# A helical minibinder at the surface of RimM

The target is ribosome maturation factor RimM from a Flavobacteriales bacterium.

Target sequence: MKNNNPYFLGKVYKLHGYKGKVNIFNETDVILDFPNIKYLFIDINSELIPYYVDTISLKKKSIILVKFEDVNSENEAKKLLNCKIYIDKSNFKKKSQSSKKILGYTVEDKNYGILGKVIEIDTQTPQSLLYIKNNNNYPICIPLHEHFIKKINDEDQVITSLIPIELLEINKNSQ

Starting minibinder sequence: SISSSEKVWRELQRLFIGLFIAVPEARSSKSSKSSEERKSIKAKKKETLQEMERLGKKNKDNPEVVQQAEKIKKVAKKL

This is the structural model for those sequences.
């Protein structure tokens, strides 16, 4: 498995207890696959060092509680304070990976016909967004949500949408 | 590779889309809405319009962005 570009997750901002646990402030909105996270990278002296995870869980919306295998005391944990934490992109939920396969698909709306092709999928928010490009305009933004996306046909590489007129209205340079 | 104008347009679109995501029942003819739900929808719409205004003002020297912000605000007000 290649690990050329670890993803910045956040920083260790405080300790938890006396046995080496730390709290990481998650500076992302990426959905993580916590049961499958085996290690995290810690930036130490400008070098990303892998630390194996004993336990990891979501404590609050932006707070991740971690016990690293080799960090077993308060003194050891103190050395990690303010360190930057990075994660392998393979630890993202499969939802992100499934979304990538629809790049280039044609979007055909039930009411408005062909809207264009999927050129980008934004997963930075909890609700993923599709950007749909036709020849001569800025992309149309459509939520990847069952209210707007009715069918994904992988054989034909076609997505069937049902969008409100307002999404078209805002995206045209009217003539 | 994406122009600065397109970046602002994408942010305006994300704000607009937030009105459809945050309050899907507001767009459904099948739902009846409580008084509290209507107040929450109205507050979200007001906040969204204020942010669209801010983006237009922040980019006042780009006429394309200013025009797009006004257009999106106009459509959003109808929702």
């Amino acid at each position: 498995m290649k690990n050329n570009n670890p993803y910045f997750l956040g920083k260790v901002y405080k300790l938890h207890g006396y046995k080496g646990k730390v709290n990481i402030f998650n500076e992302t909105d990426v959905i993580l696959d916590f049961p499958n996270i085996k290690y995290l990278f810690i930036d130490i002296n400008s070098e990303l060092i892998p630390y194996y995870v004993d336990t990891i869980s979501l404590k609050k919306k932006s707070i991740i509680l971690v016990k690293f295998e080799d960090v077993n005391s308060e003194n050891e944990a103190k050395k990690l304070l303010n360190c930057k934490i990075y994660i392998d992109k393979s630890n993202f939920k499969k939802k992100s990976q499934s979304s990538k396969k629809i790049l280039g698909y044609t979007v055909e709306d039930k009411n408005y016909g062909i809207l264009g092709k999927v050129i980008e999928i934004d997963t930075q928010t909890p609700q993923s967004l599709l950007y749909i490009k036709n020849n001569n305009n800025y992309p149309i933004c459509i939520p990847l949500h069952e209210h707007f996306i009715k069918k994904i046909n992988d054989e034909d590489q076609v997505i069937t949408s049902l969008i409100p007129i307002e999404l078209l209205e805002i995206n045209k340079n009217s003539q | 590779s994406i122009s600065s104008s397109e970046k602002v347009w994408r942010e305006l679109q994300r704000l607009f889309i937030g009105l459809f995501i945050a309050v899907p029942e507001a767009r459904s003819s099948k739902s009846s809405k409580s008084s509290e739900e209507r107040k929450s929808i109205k507050a979200k719409k007001k906040e969204t319009l204020q942010e669209m205004e801010r983006l237009g003002k922040k980019n006042k020297d780009n006429p394309e962005v200013v025009q797009q912000a006004e257009k999106i605000k106009k459509v959003a007000k109808k929702l």

All structures and binding effects described here are computed estimates, which only experiments could confirm.

## Helices 1 and 3 near the target's Y138 and E169

The first candidate, E6S+K71E, scores level with the parent sequence, meaning the best design so far. The binder's E6 rests against target Y138, while its K71 hydrogen-bonds to the backbone of target E169 and touches I170. Neither new residue keeps a steady contact, and the pose shifts. These contacts appear dispensable, but the parent is retained.

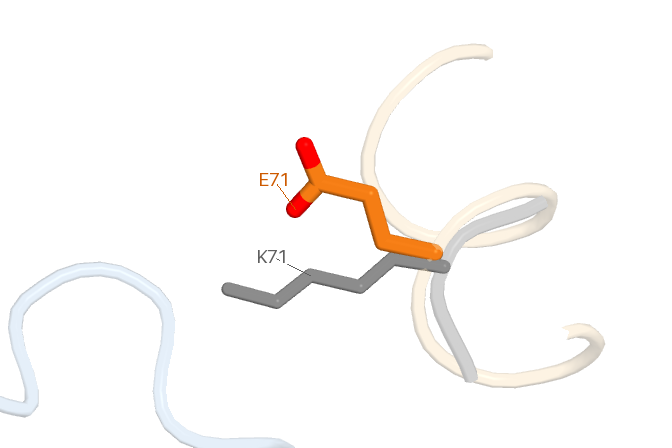
K71E is shown with the old side chain in gray and the new in orange; target residues, blue in these close-ups, are too distant to appear here. Only one of the repeated predictions is pictured each time, with dashes for its possible hydrogen bonds; the text goes by what most predictions agree on, which may be fewer bonds.

E6Q+R10Y+I21V+L79A scores far below the parent. The binder's Q6 still meets target Y138, and its V21 moves from target P143 to F148, but A79 no longer reaches target E166. Binder Y10 keeps the arginine's contact with target Y131 and adds P139, yet cannot form its salt bridge to E120. That lost charge pair is a plausible cost, although the replacements are not tested separately.

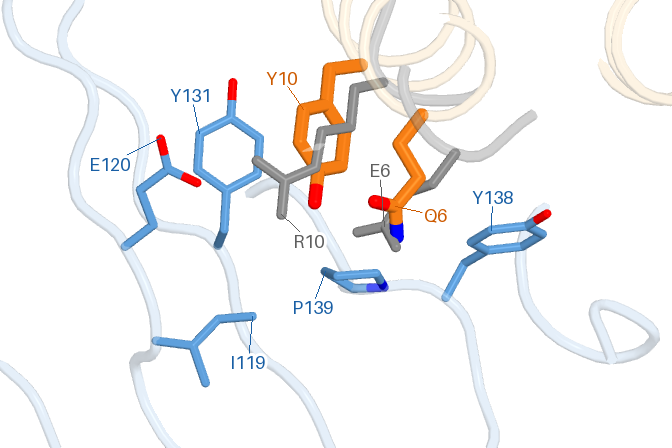
R10Y and E6Q are shown with target residues including E120, Y131, Y138 and P139.

E25D+K78R outperforms the parent in silico and takes its place. Binder position 25 has no steady target contact before or after, and position 78 forms a salt bridge to target E169 with either residue. Arginine's broad guanidinium group may suit that carboxylate better, but the contacts do not establish which replacement helps.

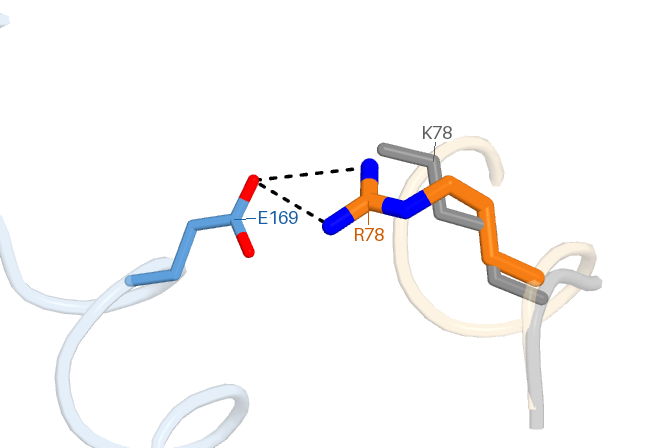
K78R is shown beside target E169.

## The margins of helices 1 and 2

With V23H, the score is essentially unchanged and the parent stays. Neither valine nor histidine at this helix 1 position engages the target steadily, which probably explains the tolerance.

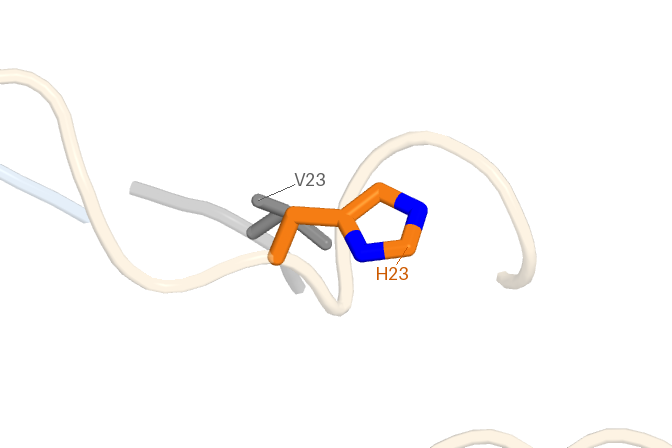
V23H is shown with no target residue near enough to be drawn.

E36Q also scores on a par with the parent and is set aside. The binder's E36, in helix 2, has a backbone hydrogen bond with target N82, whereas Q36 has no lasting contact. The bond seems to contribute little.

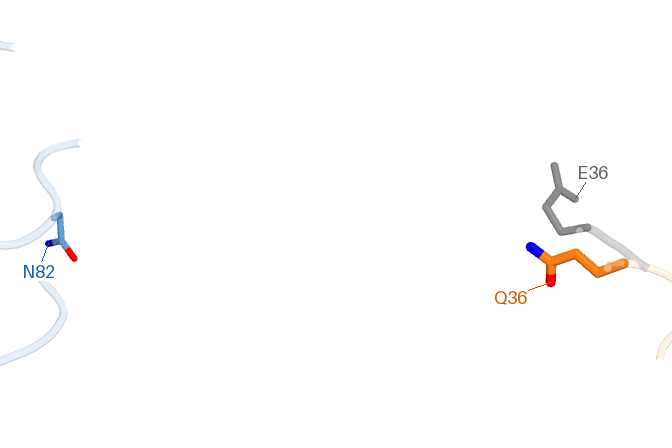
E36Q is shown near target N82.

## Around the middle of helix 1

W9F+E64R underperforms heavily in silico. In the parent, the binder's W9 lies against target Y138, I170 and N171, and its E64 both touches and hydrogen-bonds to Y138. The smaller F9 meets target S174 instead, and R64 only grazes S174 and Q175. Binder E6 also leaves Y138, so disengagement from this tyrosine may contribute, though neither replacement can be singled out.

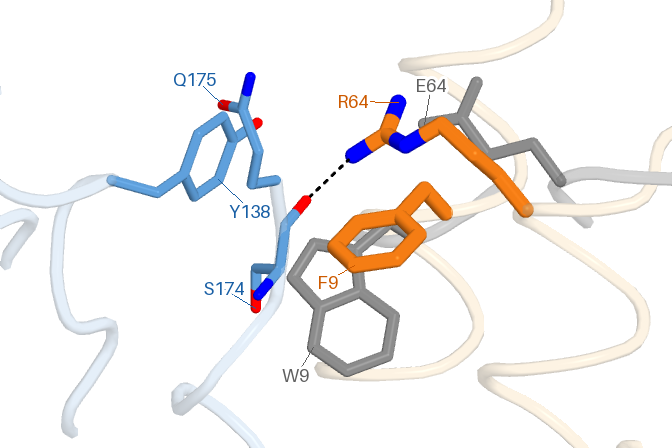
W9F and E64R are shown with target Y138, S174 and Q175.

R14V scores about the same as the parent and is not adopted. The binder's R14 contacts target L129 and hydrogen-bonds to Y131, while the short valine merely brushes those residues and C141. Arginine is apparently not essential here in this parent.

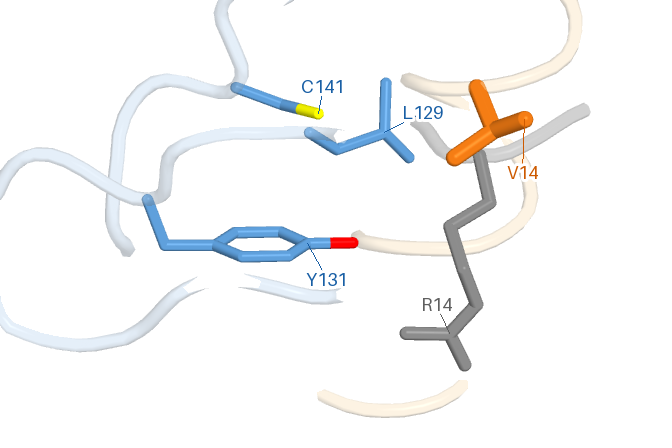
R14V is shown with target L129, Y131 and C141.

Q13N+E36D+E37S+Q68A scores below the parent. The binder's Q13 hydrogen-bonds to target N171 and to the backbone of P139 and C141. Asparagine, one methylene shorter, touches C141 but makes none of these bonds. Binder D36 preserves the bond to target N82, and positions 37 and 68 give up only faint contacts. Insufficient reach at position 13 is a likely explanation, though an unproven one.

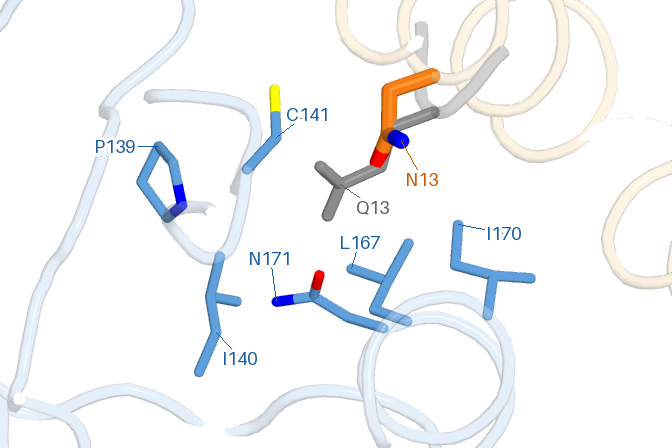
Q13N is shown with target residues including P139, C141 and N171.

E6D+R10M+Q13D+S28A falls far below the parent, and no reliable bound arrangement is predicted. Methionine cannot reproduce the salt bridge from binder R10 to target E120. Aspartate at binder position 13 is shorter than glutamine and cannot donate hydrogen bonds to backbone carbonyls. Either could matter, as could shortening binder E6 beside target Y138 and P139; binder S28 has no steady contact to lose.

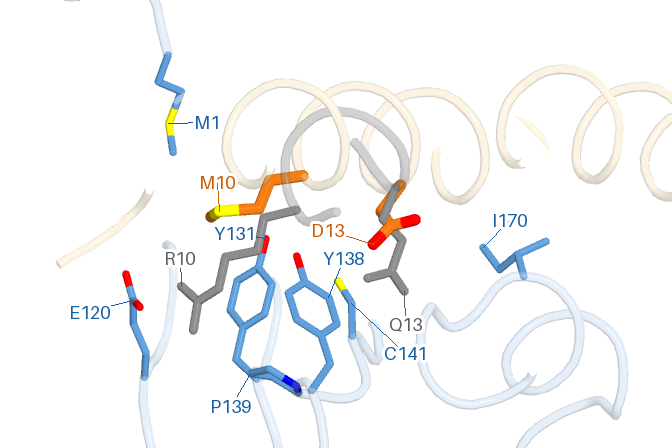
Q13D and R10M are shown with target residues including E120, Y131, P139 and C141.

## The far end of helix 1

P24L scores above the parent and is carried forward. The binder's P24 contacts target Y13 and F25, but in a shifted pose L24 lies against target H147 and F148. Leucine offers these rings a flexible nonpolar surface and restores a backbone NH to the helix, and either feature may help. The shift also pairs binder R14 with target D122, while binder Q13 loses its bonds to the backbone of target P139 and C141.

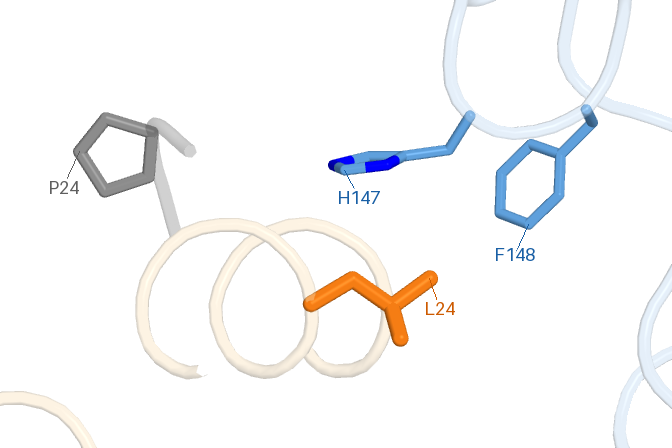
P24L is shown with target H147 and F148.

## Polar contacts along helices 1 and 3

Q13K+K46E scores level with the new parent and is not kept. Like the glutamine, binder K13 hydrogen-bonds to target N171, and it also reaches C141 and the backbone of P139. Binder position 46 makes no steady contact in either form. A long hydrogen-bond donor seems acceptable at position 13, but the extra contacts bring no net gain.

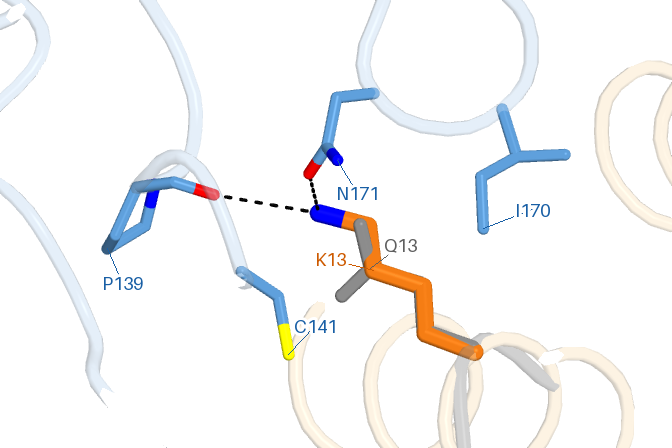
Q13K is shown with target P139, C141, I170 and N171.

The single replacement E64L underperforms the parent in silico. In the current pose, binder E64 forms a salt bridge with target K172. Leucine rests on target Y138 instead, and binder E6 loses its hydrogen bond to that tyrosine. Nonpolar contact seems a poor substitute for the carboxylate, a reading consistent with the earlier candidate containing E64R.

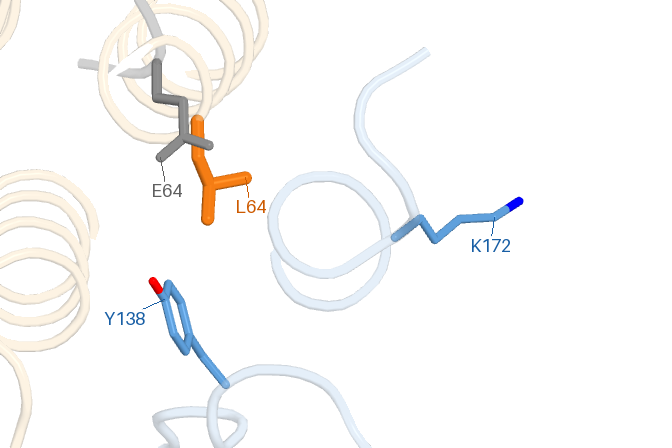
E64L is shown with target Y138 and K172.

R14M+L79R scores far below the parent. Binder M14 exchanges the salt bridge to target D122 for contact with T125 and L129, while the terminal R79 turns a glancing contact with target E166 into a salt bridge. The D122 pair may matter in this pose, since the tolerated R14V was made in a parent that lacked it. R79 could also be responsible despite its new bridge.

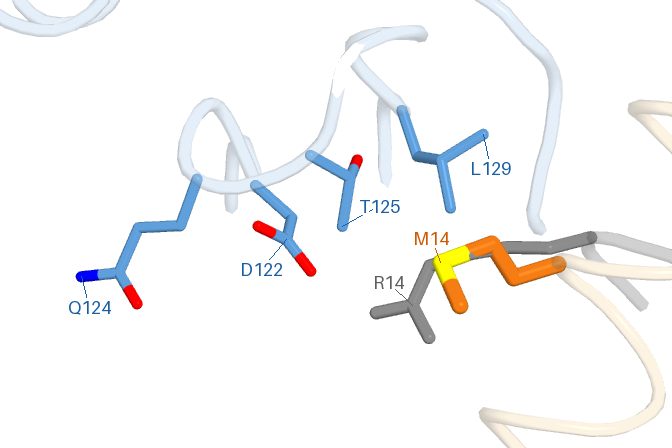
R14M is shown with target D122, Q124, T125 and L129.

## The nonpolar face of helix 1

R10V+F16Q+I17K+F20R underperforms by a wide margin in silico, with no dependable pose. In the parent, binder F16 covers target E166 and I170, binder I17 meets target L129 and P143, and binder F20 sits among target F148, P164, E166 and L167. Polar and charged groups would be costly to bury on this largely nonpolar patch. Valine at position 10 also removes the partner for target E120, so the causes cannot be separated.

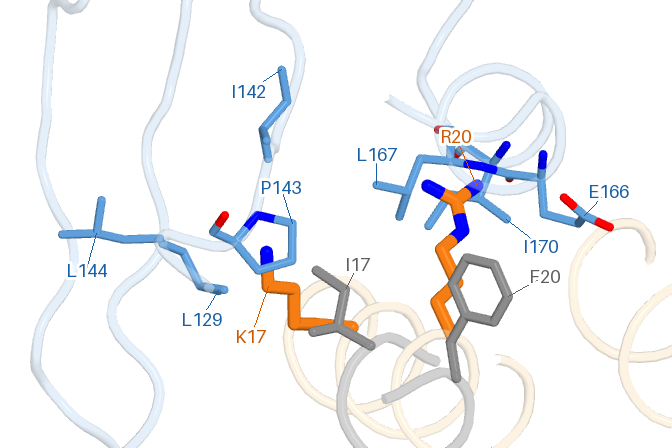
F20R and I17K are placed on the parent's pose, near target residues including L129, P143, E166 and L167.

## Helix 2 and the flanks of helix 1

W9I+G18N+S34D+E47R outperforms the parent in silico and is adopted. Binder I9 gives up the tryptophan's contacts with target N171 and K172, but the other three positions, previously unengaged, now reach the target. Binder N18 meets target D29, and binder D34 lightly touches target Y13 and K14. In helix 2, R47 lies on target F8 and forms a salt bridge with E27, despite the like charge of nearby K11. The broader interface may explain the gain, though no replacement is isolated.

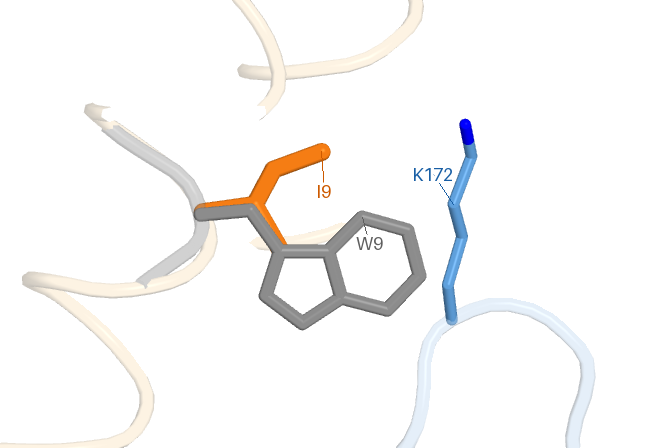
W9I is shown near target K172.

## The assembled interface

The best design combines E25D+K78R, P24L and W9I+G18N+S34D+E47R. It scores far above the starting sequence, and its interface is predicted with confidence.

Final sequence: SISSSEKVIRELQRLFINLFIAVLDARSSKSSKDSEERKSIKAKKKRTLQEMERLGKKNKDNPEVVQQAEKIKKVAKRL

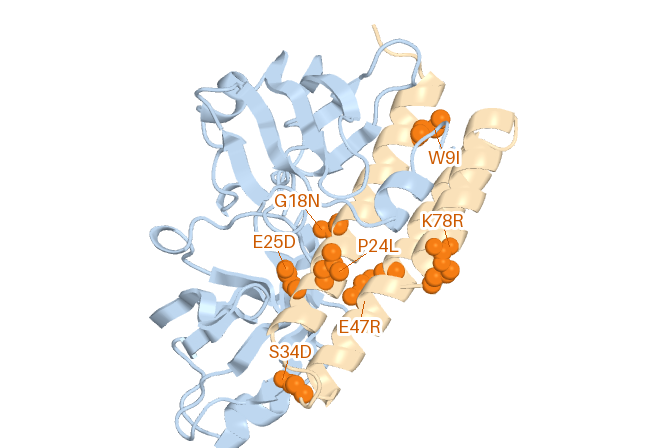
The final complex is shown with the target in pale blue, the binder in pale orange and the side chains that differ from the start as orange spheres.

The predictions favor a nonpolar face on helix 1, with binder F16, I17, F20, I21 and L24 covering target L129, P143, F148, P164, L167 and I170. Binder I72 and V75 extend this cover from helix 3. Leucine in place of proline at position 24 is the one gain traced to a single replacement.

Around this core, the favored charges complement the target: binder R10 with target E120, R14 with D122, R47 with E27, R78 with E169, D25 with K61 and E64 with K172. Only the preference for E64 is isolated by a single replacement. Position 13 appears to suit a long donor such as glutamine or lysine, while position 9 need not be aromatic.

The predictions argue against removing the acid at position 64. On the evidence of combined replacements, they also discourage losing R10, shortening residue 13, making the nonpolar face polar, or disturbing R14 once it pairs with target D122.